# Mutating a helical minibinder against a Streptomycetaceae protein

The site posed a problem of mixed chemistry: aromatic and aliphatic side chains lay among charged ones, across helices and loops, so a binder had to cover nonpolar surface while accommodating polar neighbours. The target was a mycothiol-dependent maleylpyruvate isomerase metal-binding domain-containing protein from Streptomycetaceae, possibly a single domain of it. All structures and binding effects were computed, not measured.

Target sequence: MRQSETPVTDGFEQAMEALRRAPYGAVDEALWEVEGSVLREVRGHLEAWERVVRGLEAGRGAARGELVCRDGVAGLVRRLPGPVAELFGESLGEVDGRYIELTVEDAAAPGGEGGWWWGRRPRAGWA

Starting 83-residue binder: SILLNEGMTEEEIKEEIKKKELHNLKKELFFLKFELDEAEDDIKDLKEKGEDEEEIARLEKRAEELKKKIEETEKRIEEVEAQ

Folding the sequences together gives this model.
Amino acid sequence: MRQSETPVTDGFEQAMEALRRAPYGAVDEALWEVEGSVLREVRGHLEAWERVVRGLEAGRGAARGELVCRDGVAGLVRRLPGPVAELFGESLGEVDGRYIELTVEDAAAPGGEGGWWWGRRPRAGWA
Amino acid sequence: SILLNEGMTEEEIKEEIKKKELHNLKKELFFLKFELDEAEDDIKDLKEKGEDEEEIARLEKRAEELKKKIEETEKRIEEVEAQ
């Protein structure tokens, strides 16, 4: 299937190219003071999140604790200027959408955990 | 003149041009450093796996080219800031 590519990796590259092409005044100048290591961390957490979701999709399952990588995505994205964070939104939305499709709401999930992804579970259960 | 339209003085126009040039240089520096970091990570991974010495050599040449461009860009930033 020609569309077996990794949407997070493609989306990250597209977001970086959009930043490269952004005209003067379109991006907060403070961005160039952000260390490139922060963006590499965002990429790493996004790729880890995609691997979790792809594992669920392939029937390999996932451990519930692996959801911490999605916490990492949310935390790091909040440290980015909004226009930069929006550049990752399409590919993140695709992966999140697949997670939602592969899971159900988990009435038994412990309360008080952060993001909405903790309140769901795979249909087949956690590994 | 055209340079003074929109109510800006000549000095304001010169300062805006300087800010724009610094912005573009700092953006280029940011991406050069990001690309260098990626190249160095790839080199490290290949060496740890004991793989493809030809690819390692190519990436090391790329990293050296990036280091030169970084140095040149840093010097240009210093020159513009001193204007």
């Amino acid at each position: 299937m020609r569309q077996s590519e990794t949407p997070v990796t493609d989306g990250f590259e597209q977001a970086m190219e959009a930043l490269r092409r952004a005209p003067y005044g379109a991006v907060d100048e403070a961005l160039w003071e952000v260390e490139g290591s922060v963006l590499r961390e965002v990429r790493g957490h996004l790729e880890a999140w995609e691997r979790v979701v792809r594992g669920l999709e392939a029937g390999r399952g996932a451990a519930r604790g692996e959801l911490v990588c999605r916490d990492g995505v949310a935390g790091l994205v909040r440290r980015l200027p909004g226009p930069v964070a929006e550049l990752f939104g399409e590919s993140l939305g695709e992966v999140d959408g697949r997670y939602i499709e592969l899971t159900v709401e988990d009435a038994a999930a412990p309360g008080g955990e952060g993001g909405w992804w903790w309140g769901r579970r795979p249909r087949a259960g956690w590994a | 003149s055209i340079l003074l339209n929109e109510g800006m003085t000549e000095e304001e126009i010169k300062e805006e041009i300087k800010k724009k040039e610094l912005h573009n240089l700092k953006k280029e520096l940011f991406f050069l450093k990001f690309e260098l970091d990626e190249a160095e990570d790839d080199i490290k991974d290949l060496k740890e796996k004991g793989e493809d010495e030809e690819e390692i050599a190519r990436l090391e040449k790329r990293a050296e080219e990036l280091k030169k461009k970084i140095e040149e860009t840093e010097k240009r930033i210093e020159e513009v800031e001193a204007q």

Every mutation lay in the binder's first helix. Each round was built on, and compared with, the parent sequence, meaning the best design up to that point.

## Round 1: F34->D

Binder F34 packed against target F12, M16, G36 and R40. Aspartate left predicted binding about the same, and the parent sequence was kept. D34 still touched target M16 and formed a salt bridge with target R2, while binder H23 gained contacts along the target's A22–Y24 loop. These additions may have offset the lost aromatic packing.

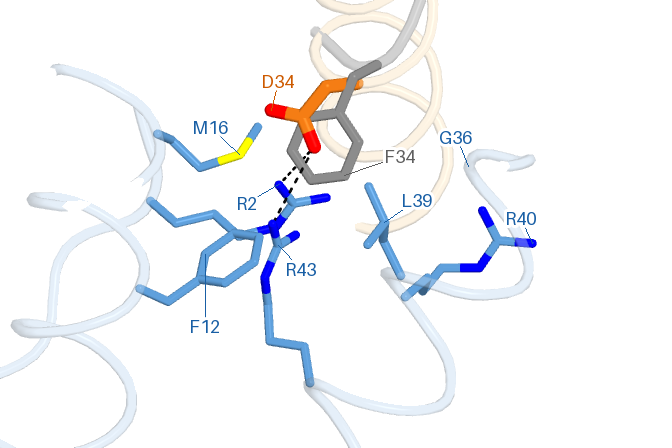
F34->D near target R2, F12, M16 and R40, with the old side chain gray, the new one orange and target residues blue. Throughout, dashed lines are the polar contacts of just the one model drawn; a bond that most other predictions lack is treated as absent in the text.

## Round 2: K26->V

Binder K26 only grazed target W32. With valine, the design underperformed in silico and was dropped. No reliable complex was modelled, and so slight a contact hardly explained the loss, although valine's weaker helix preference may have contributed.

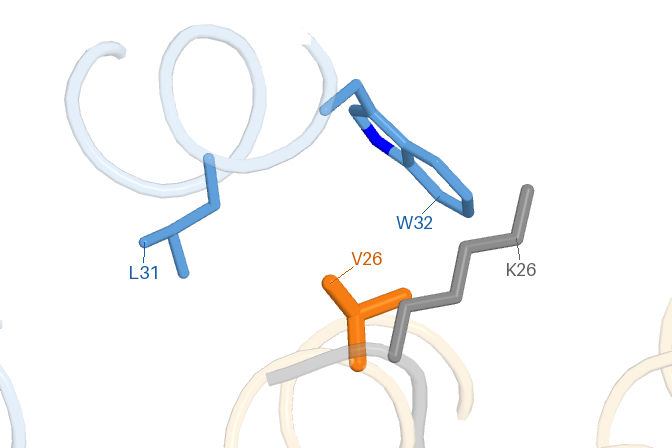
K26->V beside target L31 and W32.

## Round 3: E16->V, K20->V, K27->L

Binder E16 and K20 lay against target Y24, with E16 also hydrogen-bonding to it. Binder K27 packed on target R20 and W32 and hydrogen-bonded to the backbone of R20 and A22. The combination gave a large predicted loss and was discarded. Its placement was uncertain. None of the new side chains could supply those hydrogen bonds, a plausible cause, but their effects were not separable.

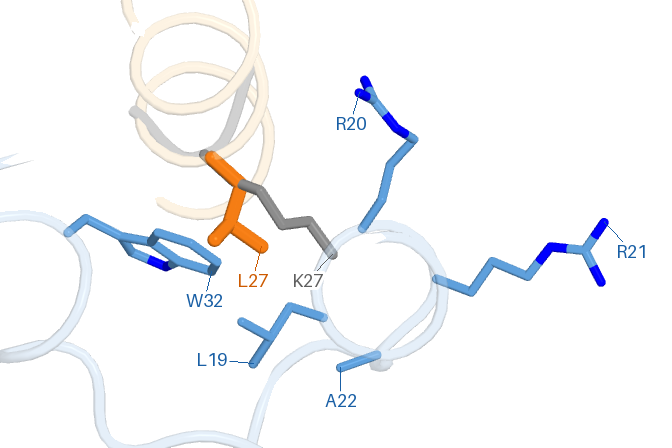
K27->L near target R20, A22 and W32, with the variant laid onto the earlier pose.

## Round 4: K26->Q, F34->I, E35->M

Binder K26 brushed target W32, F34 covered the patch around target F12 and M16, and E35 formed a salt bridge with target R20. These mutations were expected to reduce affinity and were not kept. With no dependable pose, the lost ring and the lost charge pair were only candidate explanations.

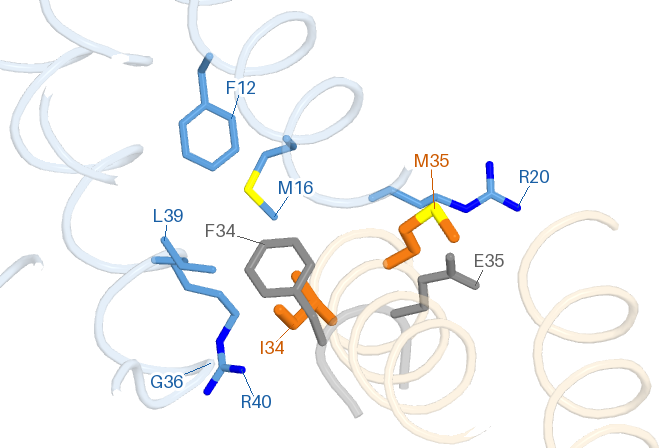
F34->I and E35->M near target F12, M16, R20 and R40.

## Round 5: E16->L, H23->Y, D37->K

Binder E16 packed on and hydrogen-bonded to target Y24. Binder H23 touched target Y24 and W32, hydrogen-bonding to the latter, while D37 scarcely reached target R40. The variant outperformed in silico and became the parent sequence.

L16 still packed on target Y24. Y23 contacted target A22, P23, Y24, V27, E29 and W32 and hydrogen-bonded to the backbone of A22 and P23. K37 lay against target S37 and R40. Elsewhere, binder F30 reached target M16, and binder E38 gained a salt bridge with target R40. Fuller coverage of the loop by the larger ring was a plausible benefit, though no mutation could be credited alone.

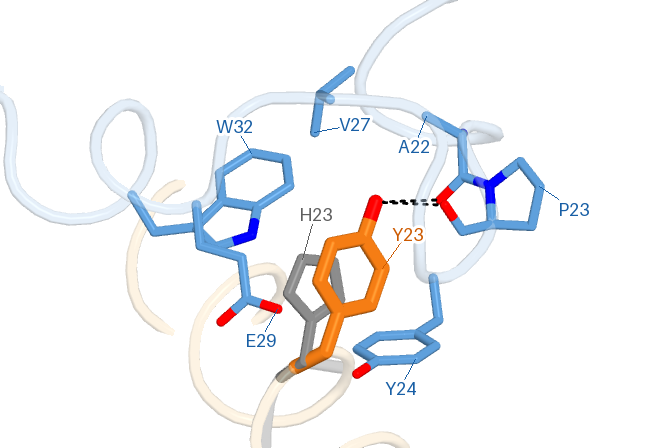
H23->Y among target A22, P23, Y24, V27, E29 and W32.

## Round 6: K27->R

Binder K27 hydrogen-bonded to the backbone of target R20 and A22 and packed on R20 and W32. Arginine made no appreciable difference to predicted affinity and was not adopted. It reproduced these contacts, suggesting that either long, basic donor suited the position, although binder F34 lost touch with target F12, and binder K37 with target R40.

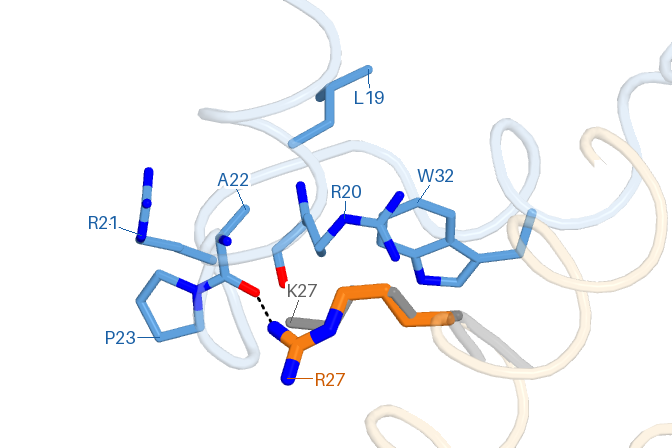
K27->R near target R20, A22 and W32.

## Round 7: K37->R

Binder K37 rested on target S37 and R40. The mutation was neutral in silico, so lysine stayed. R37 kept only the S37 contact, while binder F31 gained one with target W32, perhaps an even exchange.

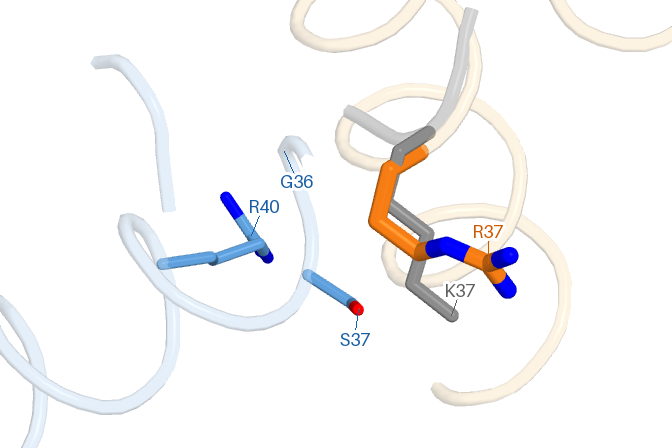
K37->R beside target G36, S37 and R40.

## Round 8: K20->Q

Binder K20 packed on target Y24. Predicted binding was essentially unchanged with glutamine, and the parent sequence stood. Q20 packed on the same ring, implying that this contact did not require a positive charge.

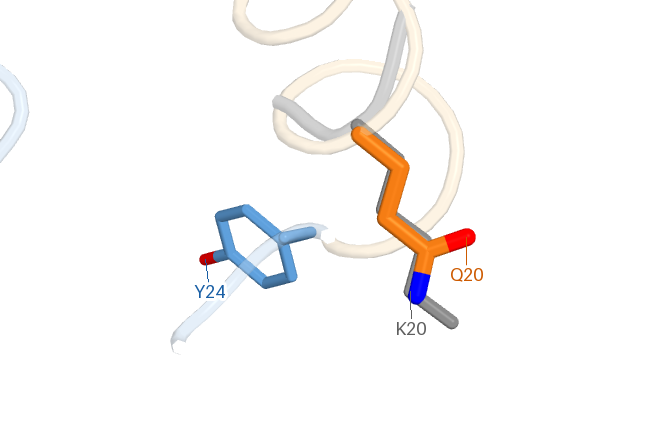
K20->Q against target Y24.

## Round 9: K20->T, E35->G, D41->A

Binder K20 touched target Y24, while binder E35 and D41 formed salt bridges with target R20 and R40, respectively. The set was predicted to diminish binding sharply and was rejected. No trustworthy arrangement emerged. Removing the acids may have left the arginines without partners, and glycine may have loosened the helix.

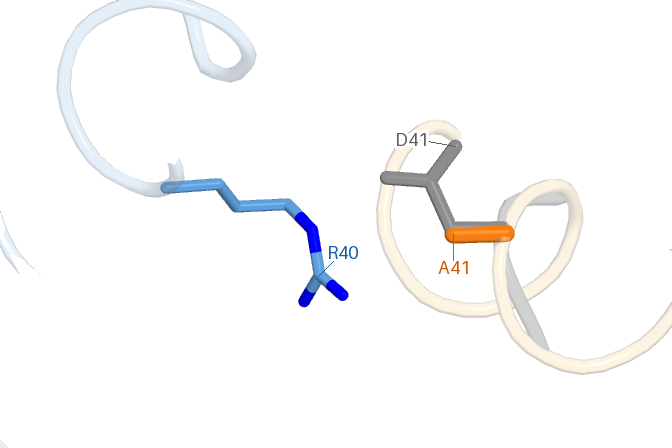
D41->A near target R40, with the variant superimposed on the earlier pose.

## Round 10: K19->R, K27->P, D42->G

Binder K19 packed on target Y24, K27 engaged the backbone of target R20 and A22, and D42 had no lasting target contact. A large predicted loss ruled this variant out, and its pose was unresolved. Proline was a likely contributor, since it disrupts helices and cannot donate hydrogen bonds, but it was not tested alone.

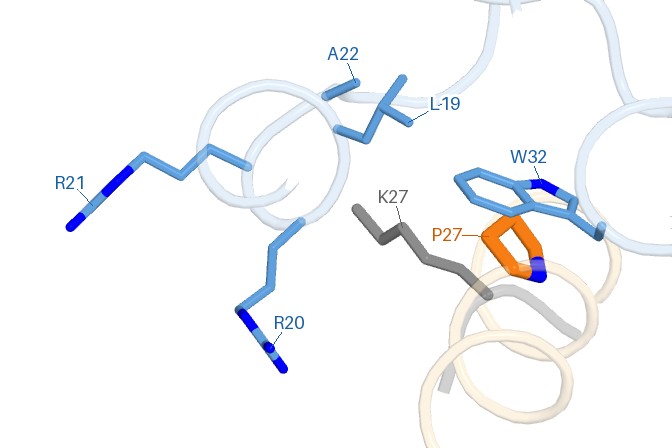
K27->P near target R20, A22 and W32, with the variant placed on the earlier pose.

## Round 11: K20->R, F34->D, E38->Q

Binder K20 touched target Y24, and F34 packed on target F12, M16, G36, L39 and R40. Binder E38 formed salt bridges with target R2, R40 and R43. The variant underperformed heavily in silico and was set aside without a credible pose. Because F34->D alone had been tolerated in the starting design, the loss may have reflected the accompanying mutations, such as neutralizing E38, or the altered parent sequence.

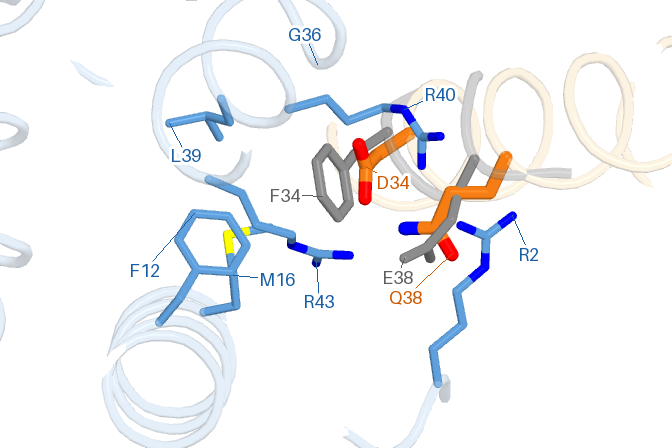
F34->D and E38->Q near target R2, F12, M16, R40 and R43.

## Round 12: Y23->F

Binder Y23 packed among target A22, P23, Y24, V27, E29 and W32, with hydrogen bonds to the loop backbone. Removing its hydroxyl produced a large predicted gain, and this variant became the parent sequence.

F23 kept all those packing partners without the hydrogen bonds. Binder F30 additionally reached target L19, and binder K37 reached target G36. The hydroxyl's bonds may not have repaid the cost of taking it out of water, or the plain ring may have let the helix settle more closely.

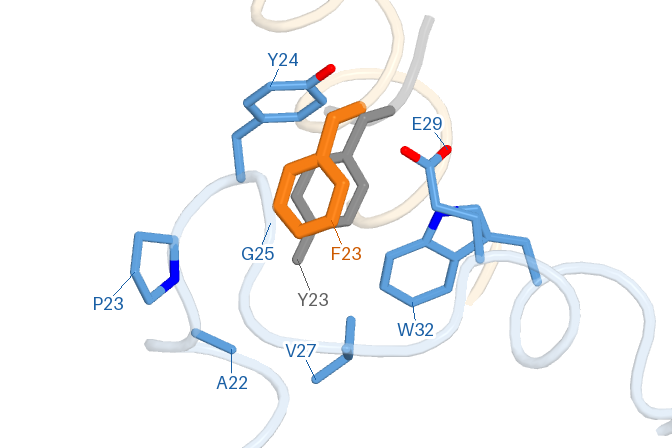
Y23->F among target A22, P23, Y24, V27, E29 and W32.

## Round 13: F31->L, E35->Q, D41->E

Binder F31 packed on target M16, L19 and R20, E35 now barely reached target R20, and D41 paired with target R40. Together, the mutations were expected to reduce affinity greatly, and none was retained. The complex could not be modelled with confidence. Leucine may have covered less surface than the ring, or the longer acid may have fitted poorly.

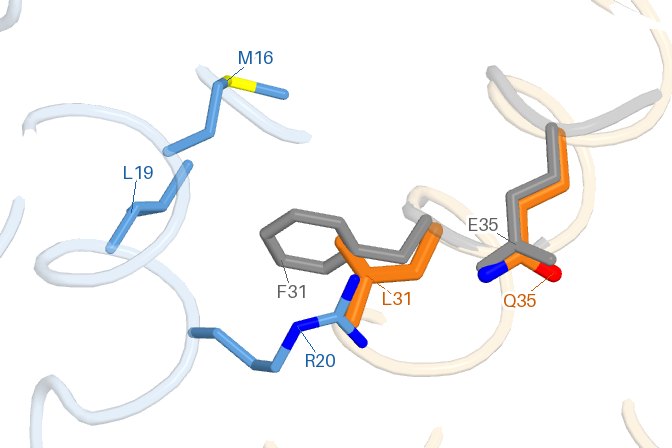
F31->L and E35->Q near target M16, L19 and R20, with the variant overlaid on the earlier pose.

## Round 14: F23->V, F34->I, E38->Q

Binder F23 sat between the target loop and W32, F34 covered the patch around target F12 and M16, and E38 paired with target R43. The result was a steep predicted loss, leaving the parent sequence in place. No convincing pose was found. Exchanging both rings for smaller, branched side chains probably reduced packing, while glutamine could not maintain the salt bridge.

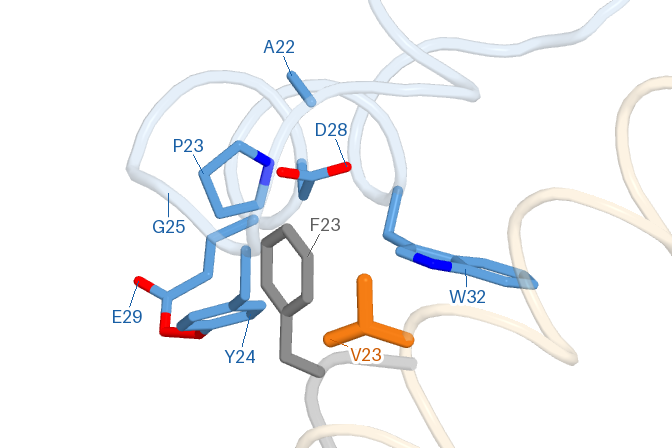
F23->V near target A22, P23, Y24 and W32.

## Round 15: F31->N, E38->M, D41->Q

Binder F31 lay on target M16, L19 and R20, and binder E38 and D41 paired with target R43 and R40, respectively. This combination was predicted to diminish binding markedly and was not carried forward. Its binding mode remained unclear. Placing an amide against nonpolar surface and removing both acids could each have contributed.

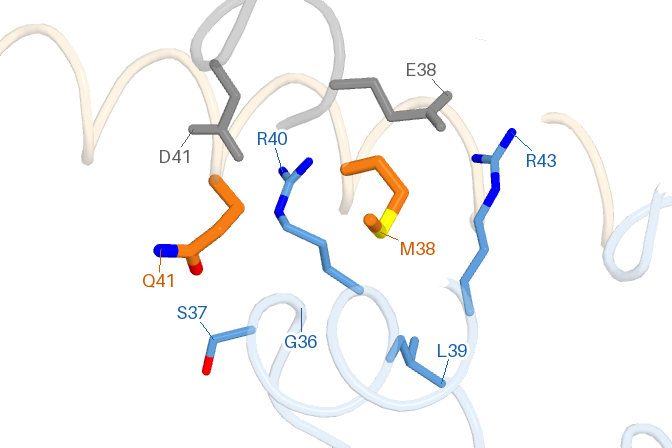
E38->M and D41->Q near target R40 and R43.

## Round 16: K26->M

Binder K26 packed on target W32. Methionine fell far short of the parent sequence in silico, so lysine was retained. No reliable pose was obtained. Since methionine is long and suits helices, this loss and that with valine suggested a need for lysine's charge, possibly through attraction to the tryptophan ring, although the contacts did not establish this.

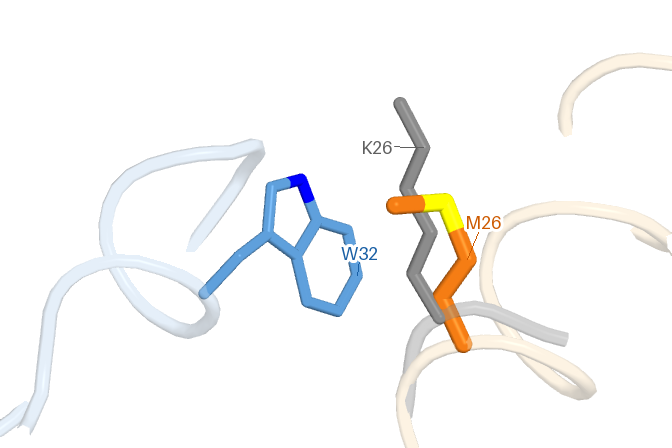
K26->M beside target W32.

## What the predictions favor

The best design came from round 12 and differed from the start by E16->L, H23->F and D37->K. It far outperformed the starting design in silico, with a confidently modelled interface.

Final binder: SILLNEGMTEEEIKELIKKKELFNLKKELFFLKFELKEAEDDIKDLKEKGEDEEEIARLEKRAEELKKKIEETEKRIEEVEAQ

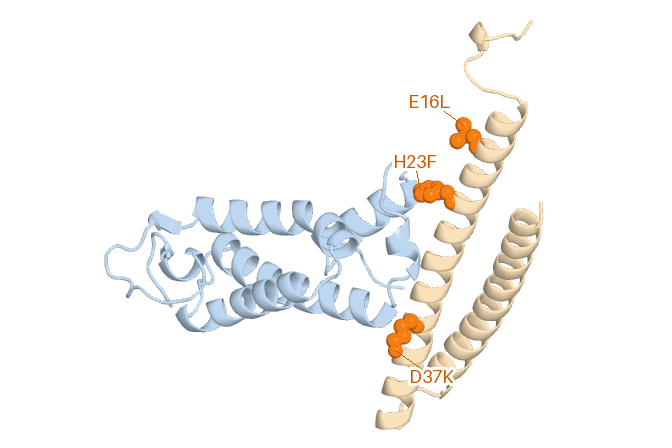
The final complex, with the target pale blue, the binder pale orange and side chains differing from the start as orange spheres.

The predictions favored a helix presenting an aromatic face with charged flanks. The clearest preference was for phenylalanine over tyrosine at binder position 23, between the target loop and W32. Binder F30, never mutated, and F31 covered the surface around target M16 and L19. Binder F34 extended this packing toward target F12 and L39, although aspartate was tolerated there in the starting design.

Binder position 26 favored lysine beside target W32, and position 27 accepted lysine or arginine as a donor to the target backbone. Binder L16, K19 and K20 packed on target Y24. Glutamine served equally well at binder position 20, as did arginine at 37. Binder E38 and D41 supplied acids for target R43 and R40.

The predictions argued against replacing binder K26 with nonpolar residues. On the weaker evidence of combined mutations, they also disfavored shrinking binder F23 or F31, removing the acids facing target arginines, and introducing proline or glycine into the helix.